Designing a minibinder against the ribosomal silencing factor RsfS

The target is RsfS from Bacteroidota: MTGIDLWEFHVAVKNHDIHMNSEALSNIVVKGMQERKAQDITILDLTAVKNAVADYFVICSATSDTQADSISESIEKFVHKEANEKPWMTEGKNNKEWILIDFANVVAHVFKNDKRDHYNLESLWGDAKIIEVESV

The starting binder has 80 residues: MKREERRERREELLEELQDVLDAIETSEEKAIELWKKMEEEPGDPEDSPYEIPIKALVLFIKRDSKIAAPLIEELKELEQ

Predicted structure:
Amino acid sequence: MTGIDLWEFHVAVKNHDIHMNSEALSNIVVKGMQERKAQDITILDLTAVKNAVADYFVICSATSDTQADSISESIEKFVHKEANEKPWMTEGKNNKEWILIDFANVVAHVFKNDKRDHYNLESLWGDAKIIEVESV
Amino acid sequence: MKREERRERREELLEELQDVLDAIETSEEKAIELWKKMEEEPGDPEDSPYEIPIKALVLFIKRDSKIAAPLIEELKELEQ
Repeated sequence: MTGIDLWEFHVAVKNHDIHMNSEALSNIVVKGMQERKAQDITILDLTAVKNAVADYFVICSATSDTQADSISESIEKFVHKEANEKPWMTEGKNNKEWILIDFANVVAHVFKNDKRDHYNLESLWGDAKIIEVESV
Repeated sequence: MKREERRERREELLEELQDVLDAIETSEEKAIELWKKMEEEPGDPEDSPYEIPIKALVLFIKRDSKIAAPLIEELKELEQ
């Protein structure tokens, strides 16, 4: 596989930054998580954090491997349908302890609930504003 | 393209490139710090609480490095 397809994707996302603002995209990710009843949905607002890798992280917990898969598929479906965007990359679908879905300015994280506190990923960006999403 | 428009675009690209490089450096520094903590922990590295955070930071470095390349190419095109 050449890098040409990845290159064209990166250029389109970064050089033409016209698809959807990051806050709106983060809310679509939340909708995808809520559709499959994800637990403890949290938005990390990184827009004021210097040198951040994204504008928002959206993090949630799943009770099982099956639910984690279902949540990740729902996120991709909602983002594709409402924002016409595909993930730049996904990681972790094999072992399901942590699934990363990278939409460039917004990154979704789905953790098995017994692993969320163990890895404590959200502490790496301690300057982030934390927004707890209310349970439905 | 007029000279003023070219200068403005060049300054814009340099600022974007600097932001990307700063994000890479920050991710590298965090990854190195976590790697040192993982080396100091007794036990199996596969069970380390630092494994996934380090992997995430490496993935972000890889993505950001790929973002920098087209910025550099456009800067080259602006040179006469």

The site centres on a hydrophobic face of the target's β-sheet, including Phe57, Trp98, Leu100 and Val107, with Glu91 and Asp102 nearby. Target His118, Tyr119, Leu121 and Leu124 form a helical flank, and a loop carries Asn51 and Val53. The binder lays its second helix across the sheet, while its first helix reaches Asn51 and Leu124. Every structure and outcome here is computed, with no binding measurements behind it.

Mutations always refer to the binder. Each design is built on the best design so far and compared with it, and its mutations are kept only if it comes out ahead.

The first design, Ile52Leu/Leu59Ala/Lys66Arg/Glu74Asp, is predicted to be damaging. Leu52 sits against target Trp98 and Tyr119 as isoleucine does, position 66 only grazes the target, and position 74 makes no lasting contact. The clearest change is at 59, where leucine covers target Met89 and Glu91 but alanine reaches only Met89. That lost coverage may be the cost.

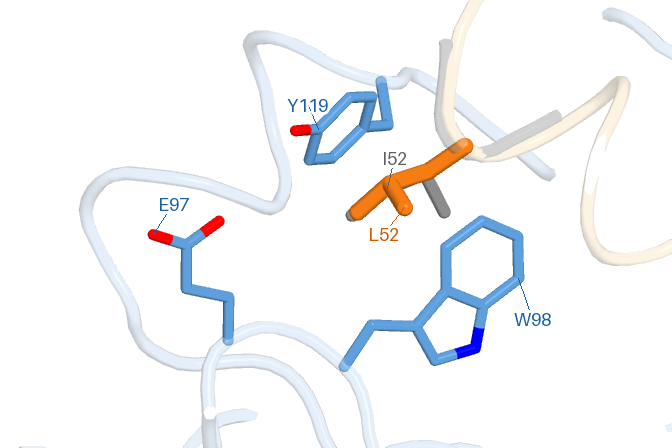
Ile52Leu beside target Glu97, Trp98 and Tyr119, with the old side chain gray, the new one orange and target residues blue. Here and below, any dashes link polar atoms that lie close in one sampled model; only those that persist from model to model count as bonds in the text.

Ile52Leu alone is predicted to be tolerated. Both isomers lie against target Trp98 and Tyr119, so these rings seem to accept either branching pattern. The previous loss therefore probably comes from the other mutations.

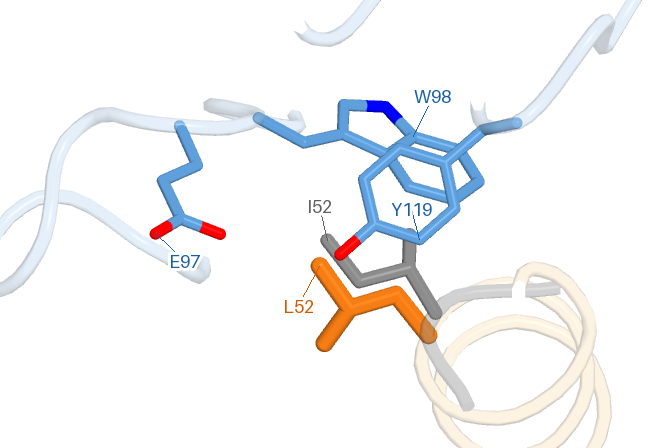
Ile52Leu with target Glu97, Trp98 and Tyr119.

Phe60Leu is predicted to be advantageous and is carried forward. In the middle of the second helix, phenylalanine contacts target Val53, Phe57, Leu100 and Val107. Leucine gives up Leu100, keeps the rest and touches Asp102, while binder Ile52 now reaches target Phe111. A smaller, more flexible hydrophobe may let the helix settle better onto the sheet.

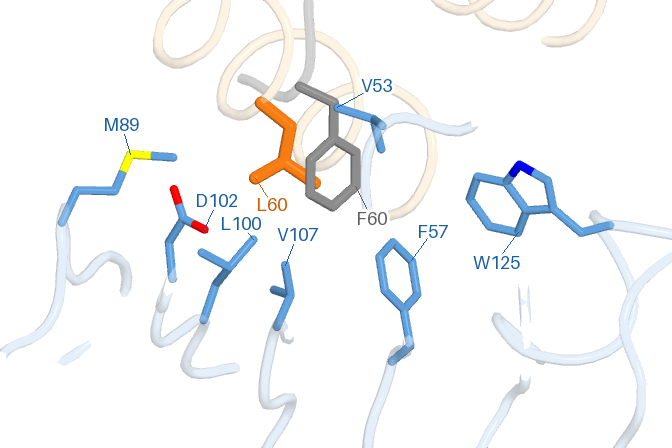
Phe60Leu among target Val53, Phe57, Met89, Leu100, Asp102, Val107 and Trp125.

Ile52Val/Ala56Met is also predicted to be advantageous, and both mutations stay. Valine keeps the contacts with target Trp98, Phe111 and Tyr119. Ala56 touches only Trp98, whereas methionine also reaches Phe57, Leu100, His109 and Leu121. Elsewhere, binder Lys30 settles against target Leu124, and binder Leu57 leaves Trp125. A flexible chain filling an underused hydrophobic hollow is the likely explanation, though neither mutation is tried alone.

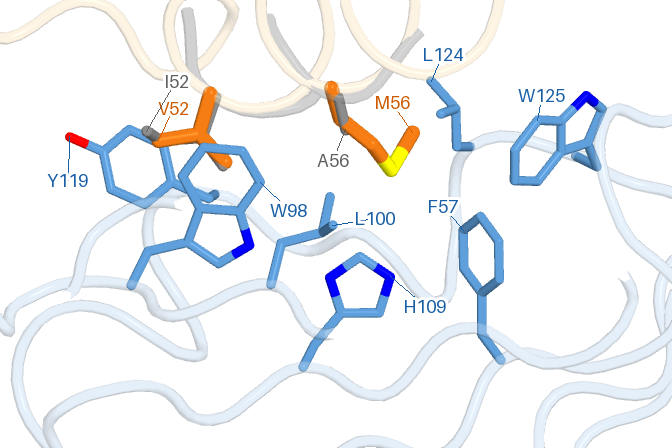
Ala56Met and Ile52Val with target Phe57, Trp98, Leu100, His109, Tyr119 and Trp125.

Asp47Gln/Val52Glu/Met56Trp/Arg63Tyr is predicted to be severely damaging. No reliable complex emerges, so only the old contacts can guide us. Glu52 would put a charge against aromatic rings, and Trp56 may be too bulky for the hollow. Tyr63 cannot reproduce arginine's salt bridge to target Asp102 and probably forfeits its hydrogen bonds to the backbone of Val53 and Ala104. Any of these could be enough.

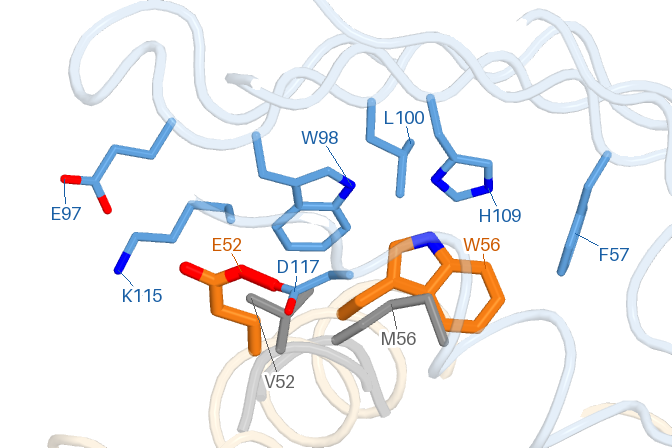
Met56Trp and Val52Glu with target Phe57, Glu97, Trp98, Leu100 and His109.

Next, Ala23Ile/Pro49Gln/Pro70Ile/Glu73Gln is predicted to be advantageous, and the whole set is kept. On the first helix, Ala23 only brushes the target loop, while isoleucine rests against Asn51 and Val53. Ile70 adds a contact with target His10, and replacing proline may also steady the second helix. Gln49 keeps the contact with target His118, and Gln73 stays off the interface. Extra packing around the edges plausibly explains the gain.

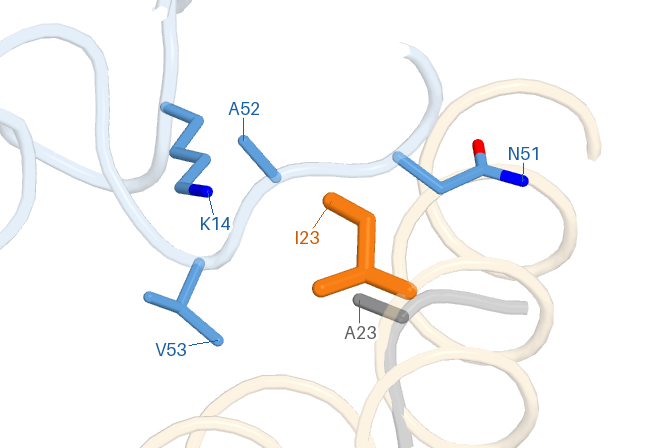
Ala23Ile near target Lys14, Asn51, Ala52 and Val53, with the old binder superposed on the new pose.

The single mutation Ile67Lys is predicted to be tolerated. Both residues lie against target Trp88. Presumably lysine's hydrocarbon stem can cover the ring while its charge stays in water.

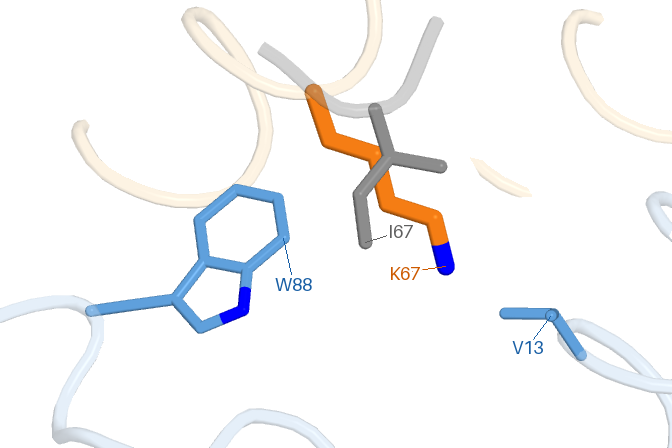
Ile67Lys with target Val13 and Trp88.

Asp22Leu/Gln49Glu/Glu77Met is likewise predicted to be tolerated. Position 22 still just skims target Asn51, Glu49 still meets His118, and position 77 remains out of contact. The salt bridge from binder Lys55 to target Glu91 disappears with no overall penalty, suggesting that it is not essential.

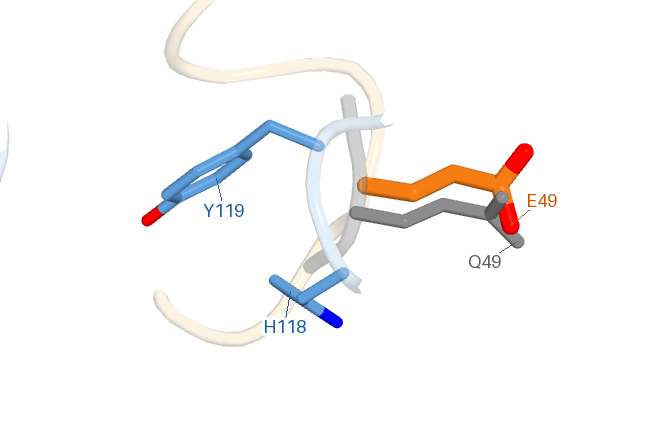
Gln49Glu beside target His118 and Tyr119.

Arg9Tyr/Thr26Gln/Leu60Lys/Ile70Gln is predicted to be severely damaging, and the binder has no dependable placement. The main suspect is Lys60, which would bury a charge where leucine meets target Val53, Phe57 and Val107. However, Thr26's hydrogen bond to target Asn51 and Ile70's contact with His10 are also at stake.

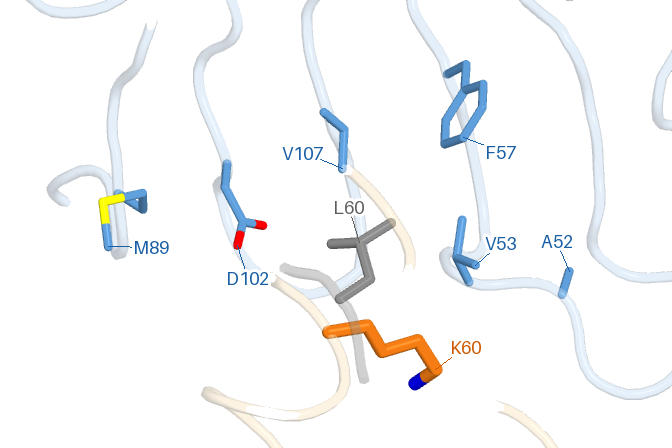
Leu60Lys among target Ala52, Val53, Phe57, Met89, Asp102 and Val107.

The combination Glu15Ala/Asp22Asn/Thr26Ala/Asp47Met is predicted to be tolerated. Ala26 loses the hydrogen bond to target Asn51, so that bond looks dispensable, although renewed contact between binder Leu57 and target Trp125 may compensate. Positions 15 and 22 contribute little either way. Met47 keeps the hydrogen bond to target His118, which uses the binder's backbone.

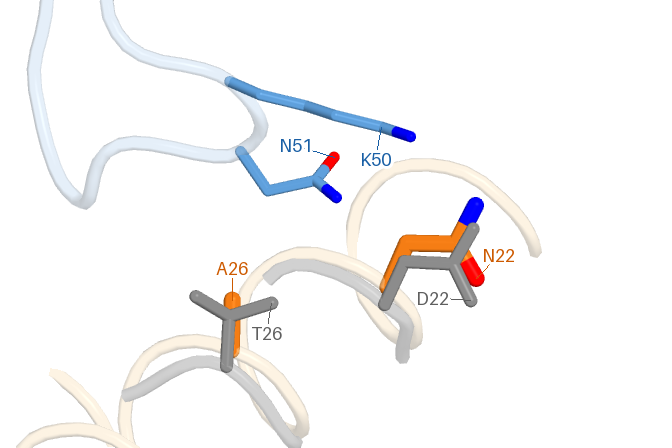
Thr26Ala and Asp22Asn near target Lys50 and Asn51.

Glu16Arg/Leu59Ala/Leu60Tyr is predicted to be damaging. Arg16 gains hydrogen bonds to target His16 and the Val13 backbone, and Ala59 still touches Met89 and Glu91. Tyr60 hydrogen-bonds to target Asp102 but loses Phe57. Binder Arg63 and Ile67 both come away from target Trp88, and the Lys55 salt bridge breaks. The larger ring may be shifting the helix, a cost that the new hydrogen bonds and added contacts with target Trp125 apparently fail to repay.

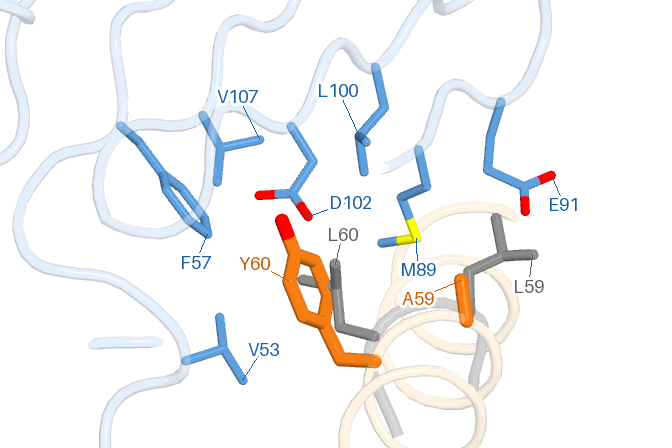
Leu60Tyr and Leu59Ala with target Val53, Phe57, Met89, Glu91, Leu100, Asp102 and Val107.

On its own, Asp47Glu is predicted to be tolerated. This loop residue still hydrogen-bonds to target His118 through its backbone, so a longer side chain has little to change.

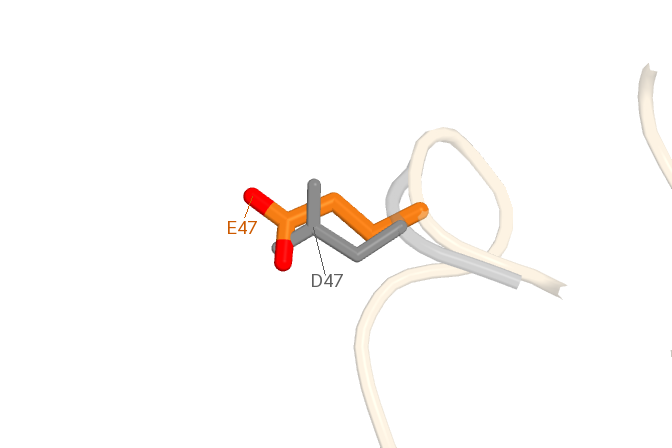
Asp47Glu, with no target residue near enough to be drawn.

Ala31Leu/Glu51Tyr is also predicted to be tolerated. Position 31 stays clear of the target, and Tyr51, early in the second helix, only grazes target Tyr119, as glutamate does. The added bulk finds nothing new to hold.

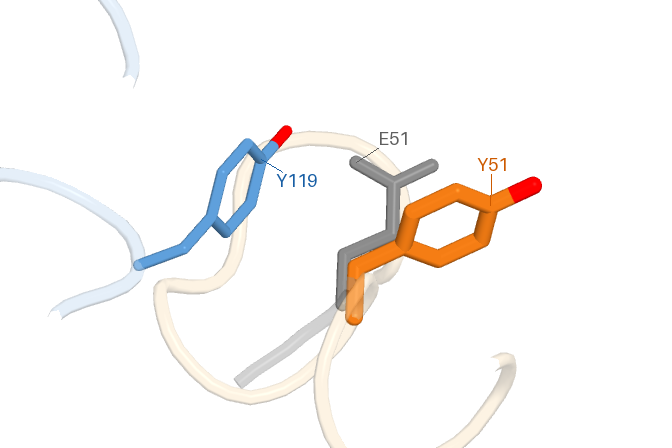
Glu51Tyr next to target Tyr119.

Glu16Ala/Glu51Lys/Lys66Glu is predicted to be advantageous, and this set is carried forward. Lys51 forms a salt bridge with target Glu97 and both hydrogen-bonds to and lies against Tyr119. Glu66 accepts a hydrogen bond from target Trp88, where lysine has no stable contact, while Ala16 gives up target His16. Swapping likely repulsion from Glu97 for attraction is a reasonable explanation, but the mutations share the credit.

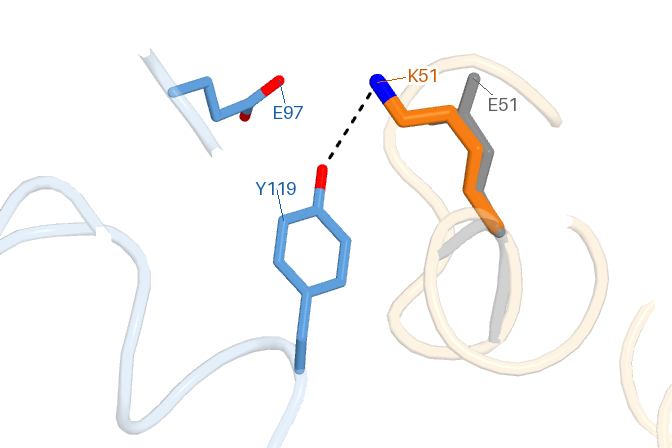
Glu51Lys with target Glu97 and Tyr119.

Ile23Met/Asp47Asn/Pro53Ala/Glu74Ser is predicted to be severely damaging. Met23 keeps target Asn51 and Val53, and position 74 remains uninvolved. Pro53, however, nestles against target Tyr119, Leu121 and Leu124, whereas alanine hardly reaches even Leu124. Position 47 loses its backbone hydrogen bond, binder Leu34 leaves Leu124, and Lys51 parts from Glu97. Although binder Tyr50 picks up Leu124, this whole flank seems to loosen, plausibly for want of the proline ring.

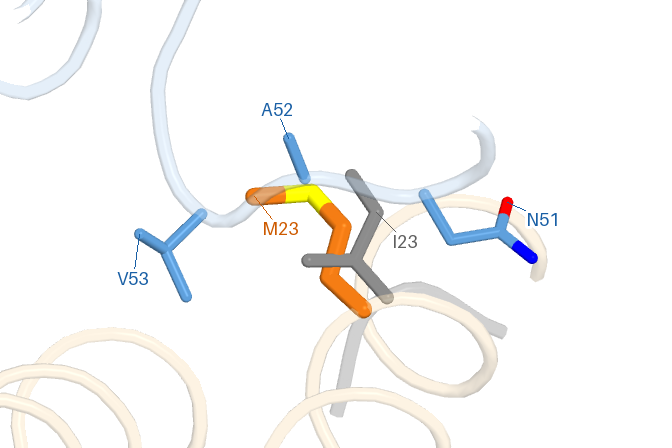
Ile23Met with target Asn51, Ala52 and Val53.

Lys51Glu/Leu59Ile/Leu60Ala/Glu74Ile is predicted to be damaging. Glu51 gives up the salt bridge and hydrogen bond that lysine makes. Ala60 retains only target Val53, probably leaving a gap over Phe57 and Val107, and Ile59 trades Met89 for Leu100. Binder Lys55 also loses target Glu91, and Met56 loses His109. A new contact between Ile74 and target Glu8 evidently does not make up for all this.

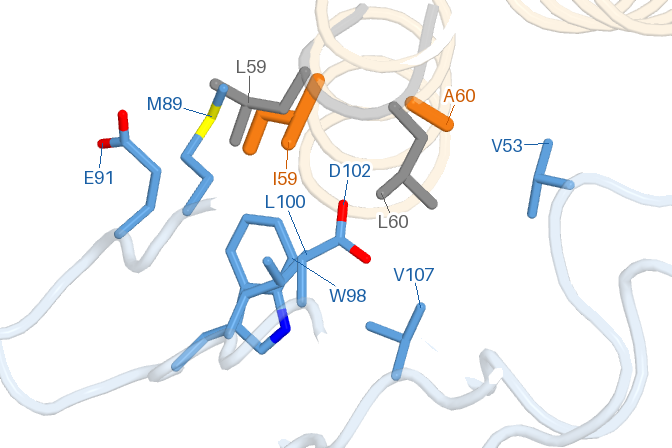
Leu59Ile and Leu60Ala with target Val53, Met89, Glu91, Trp98, Leu100, Asp102 and Val107.

Asp22Thr/Asp47Gln/Met56Leu/Leu60Lys is predicted to be severely damaging, with no trustworthy bound structure. Seeing this again with Lys60 strengthens the case against burying a charge there. Leu56 may also lack methionine's reach, which by now extends to target Trp125. Gln47 appeared in an earlier collapse too, so it cannot be cleared.

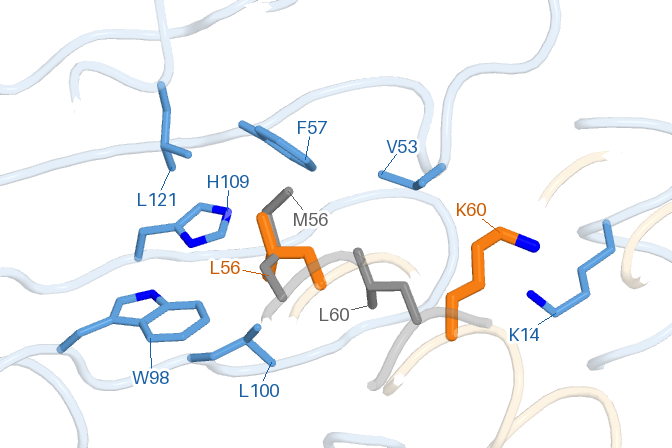
Met56Leu and Leu60Lys with target Val53, Phe57, Trp98, Leu100, His109 and Leu121.

Glu12Lys is predicted to be tolerated. Neither residue makes lasting contact with the target from this part of the first helix, which fits the unchanged outcome.

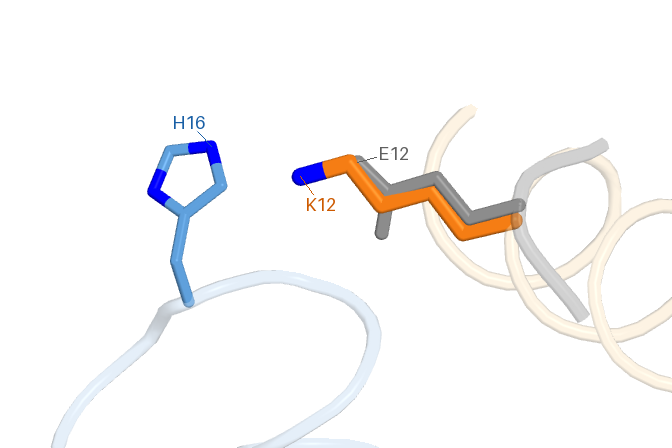
Glu12Lys near target His16.

The best design overall carries Glu16Ala/Ala23Ile/Pro49Gln/Glu51Lys/Ile52Val/Ala56Met/Phe60Leu/Lys66Glu/Pro70Ile/Glu73Gln. It is predicted to be far better than the start, and its interface is modelled with confidence.

Its sequence is: MKREERRERREELLEALQDVLDIIETSEEKAIELWKKMEEEPGDPEDSQYKVPIKMLVLLIKRDSEIAAILIQELKELEQ

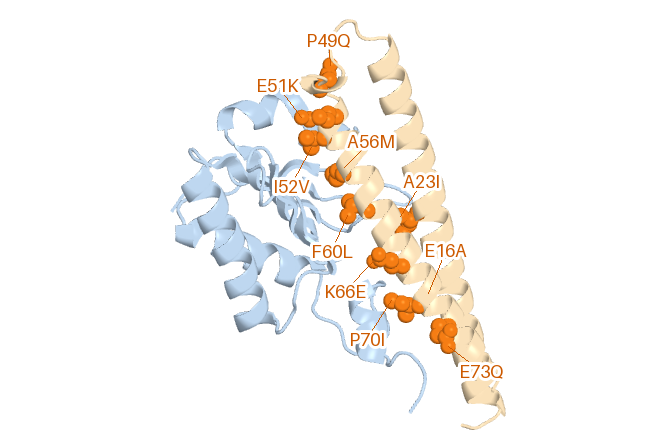
The final complex, with the target pale blue, the binder pale orange and side chains that differ from the start as orange spheres.

The predictions favor a closely fitted hydrophobic stripe along the binder's second helix. That means a branched aliphatic residue at 52 against target Trp98 and Tyr119, Pro53 against the helical flank, a long, flexible Met56 in the central hollow, Leu59 over Met89, and Leu60 against Val53, Phe57 and Val107. Only the preference for leucine over phenylalanine at 60 is shown by an isolated gain, and the rest is inferred largely from combinations.

Around that core, they favor polar residues matched to their neighbors: binder Lys51 for target Glu97 and Tyr119, Arg63 for Asp102 and the nearby backbone, and Glu66 for Trp88. Binder Ile23 adds packing on the Asn51 loop, and Lys30 and Leu34 hold target Leu124. Binder positions 12, 22, 26, 31, 49 and 67 accept substitutions, as does 47 when its backbone hydrogen bond survives.

The changes to avoid, on these predictions, are charges at binder positions 52 or 60, large rings at 56 or 60, and trimming 53, 59 or 60 to alanine. Extra contacts at the rim are not expected to rescue a poorly fitted core.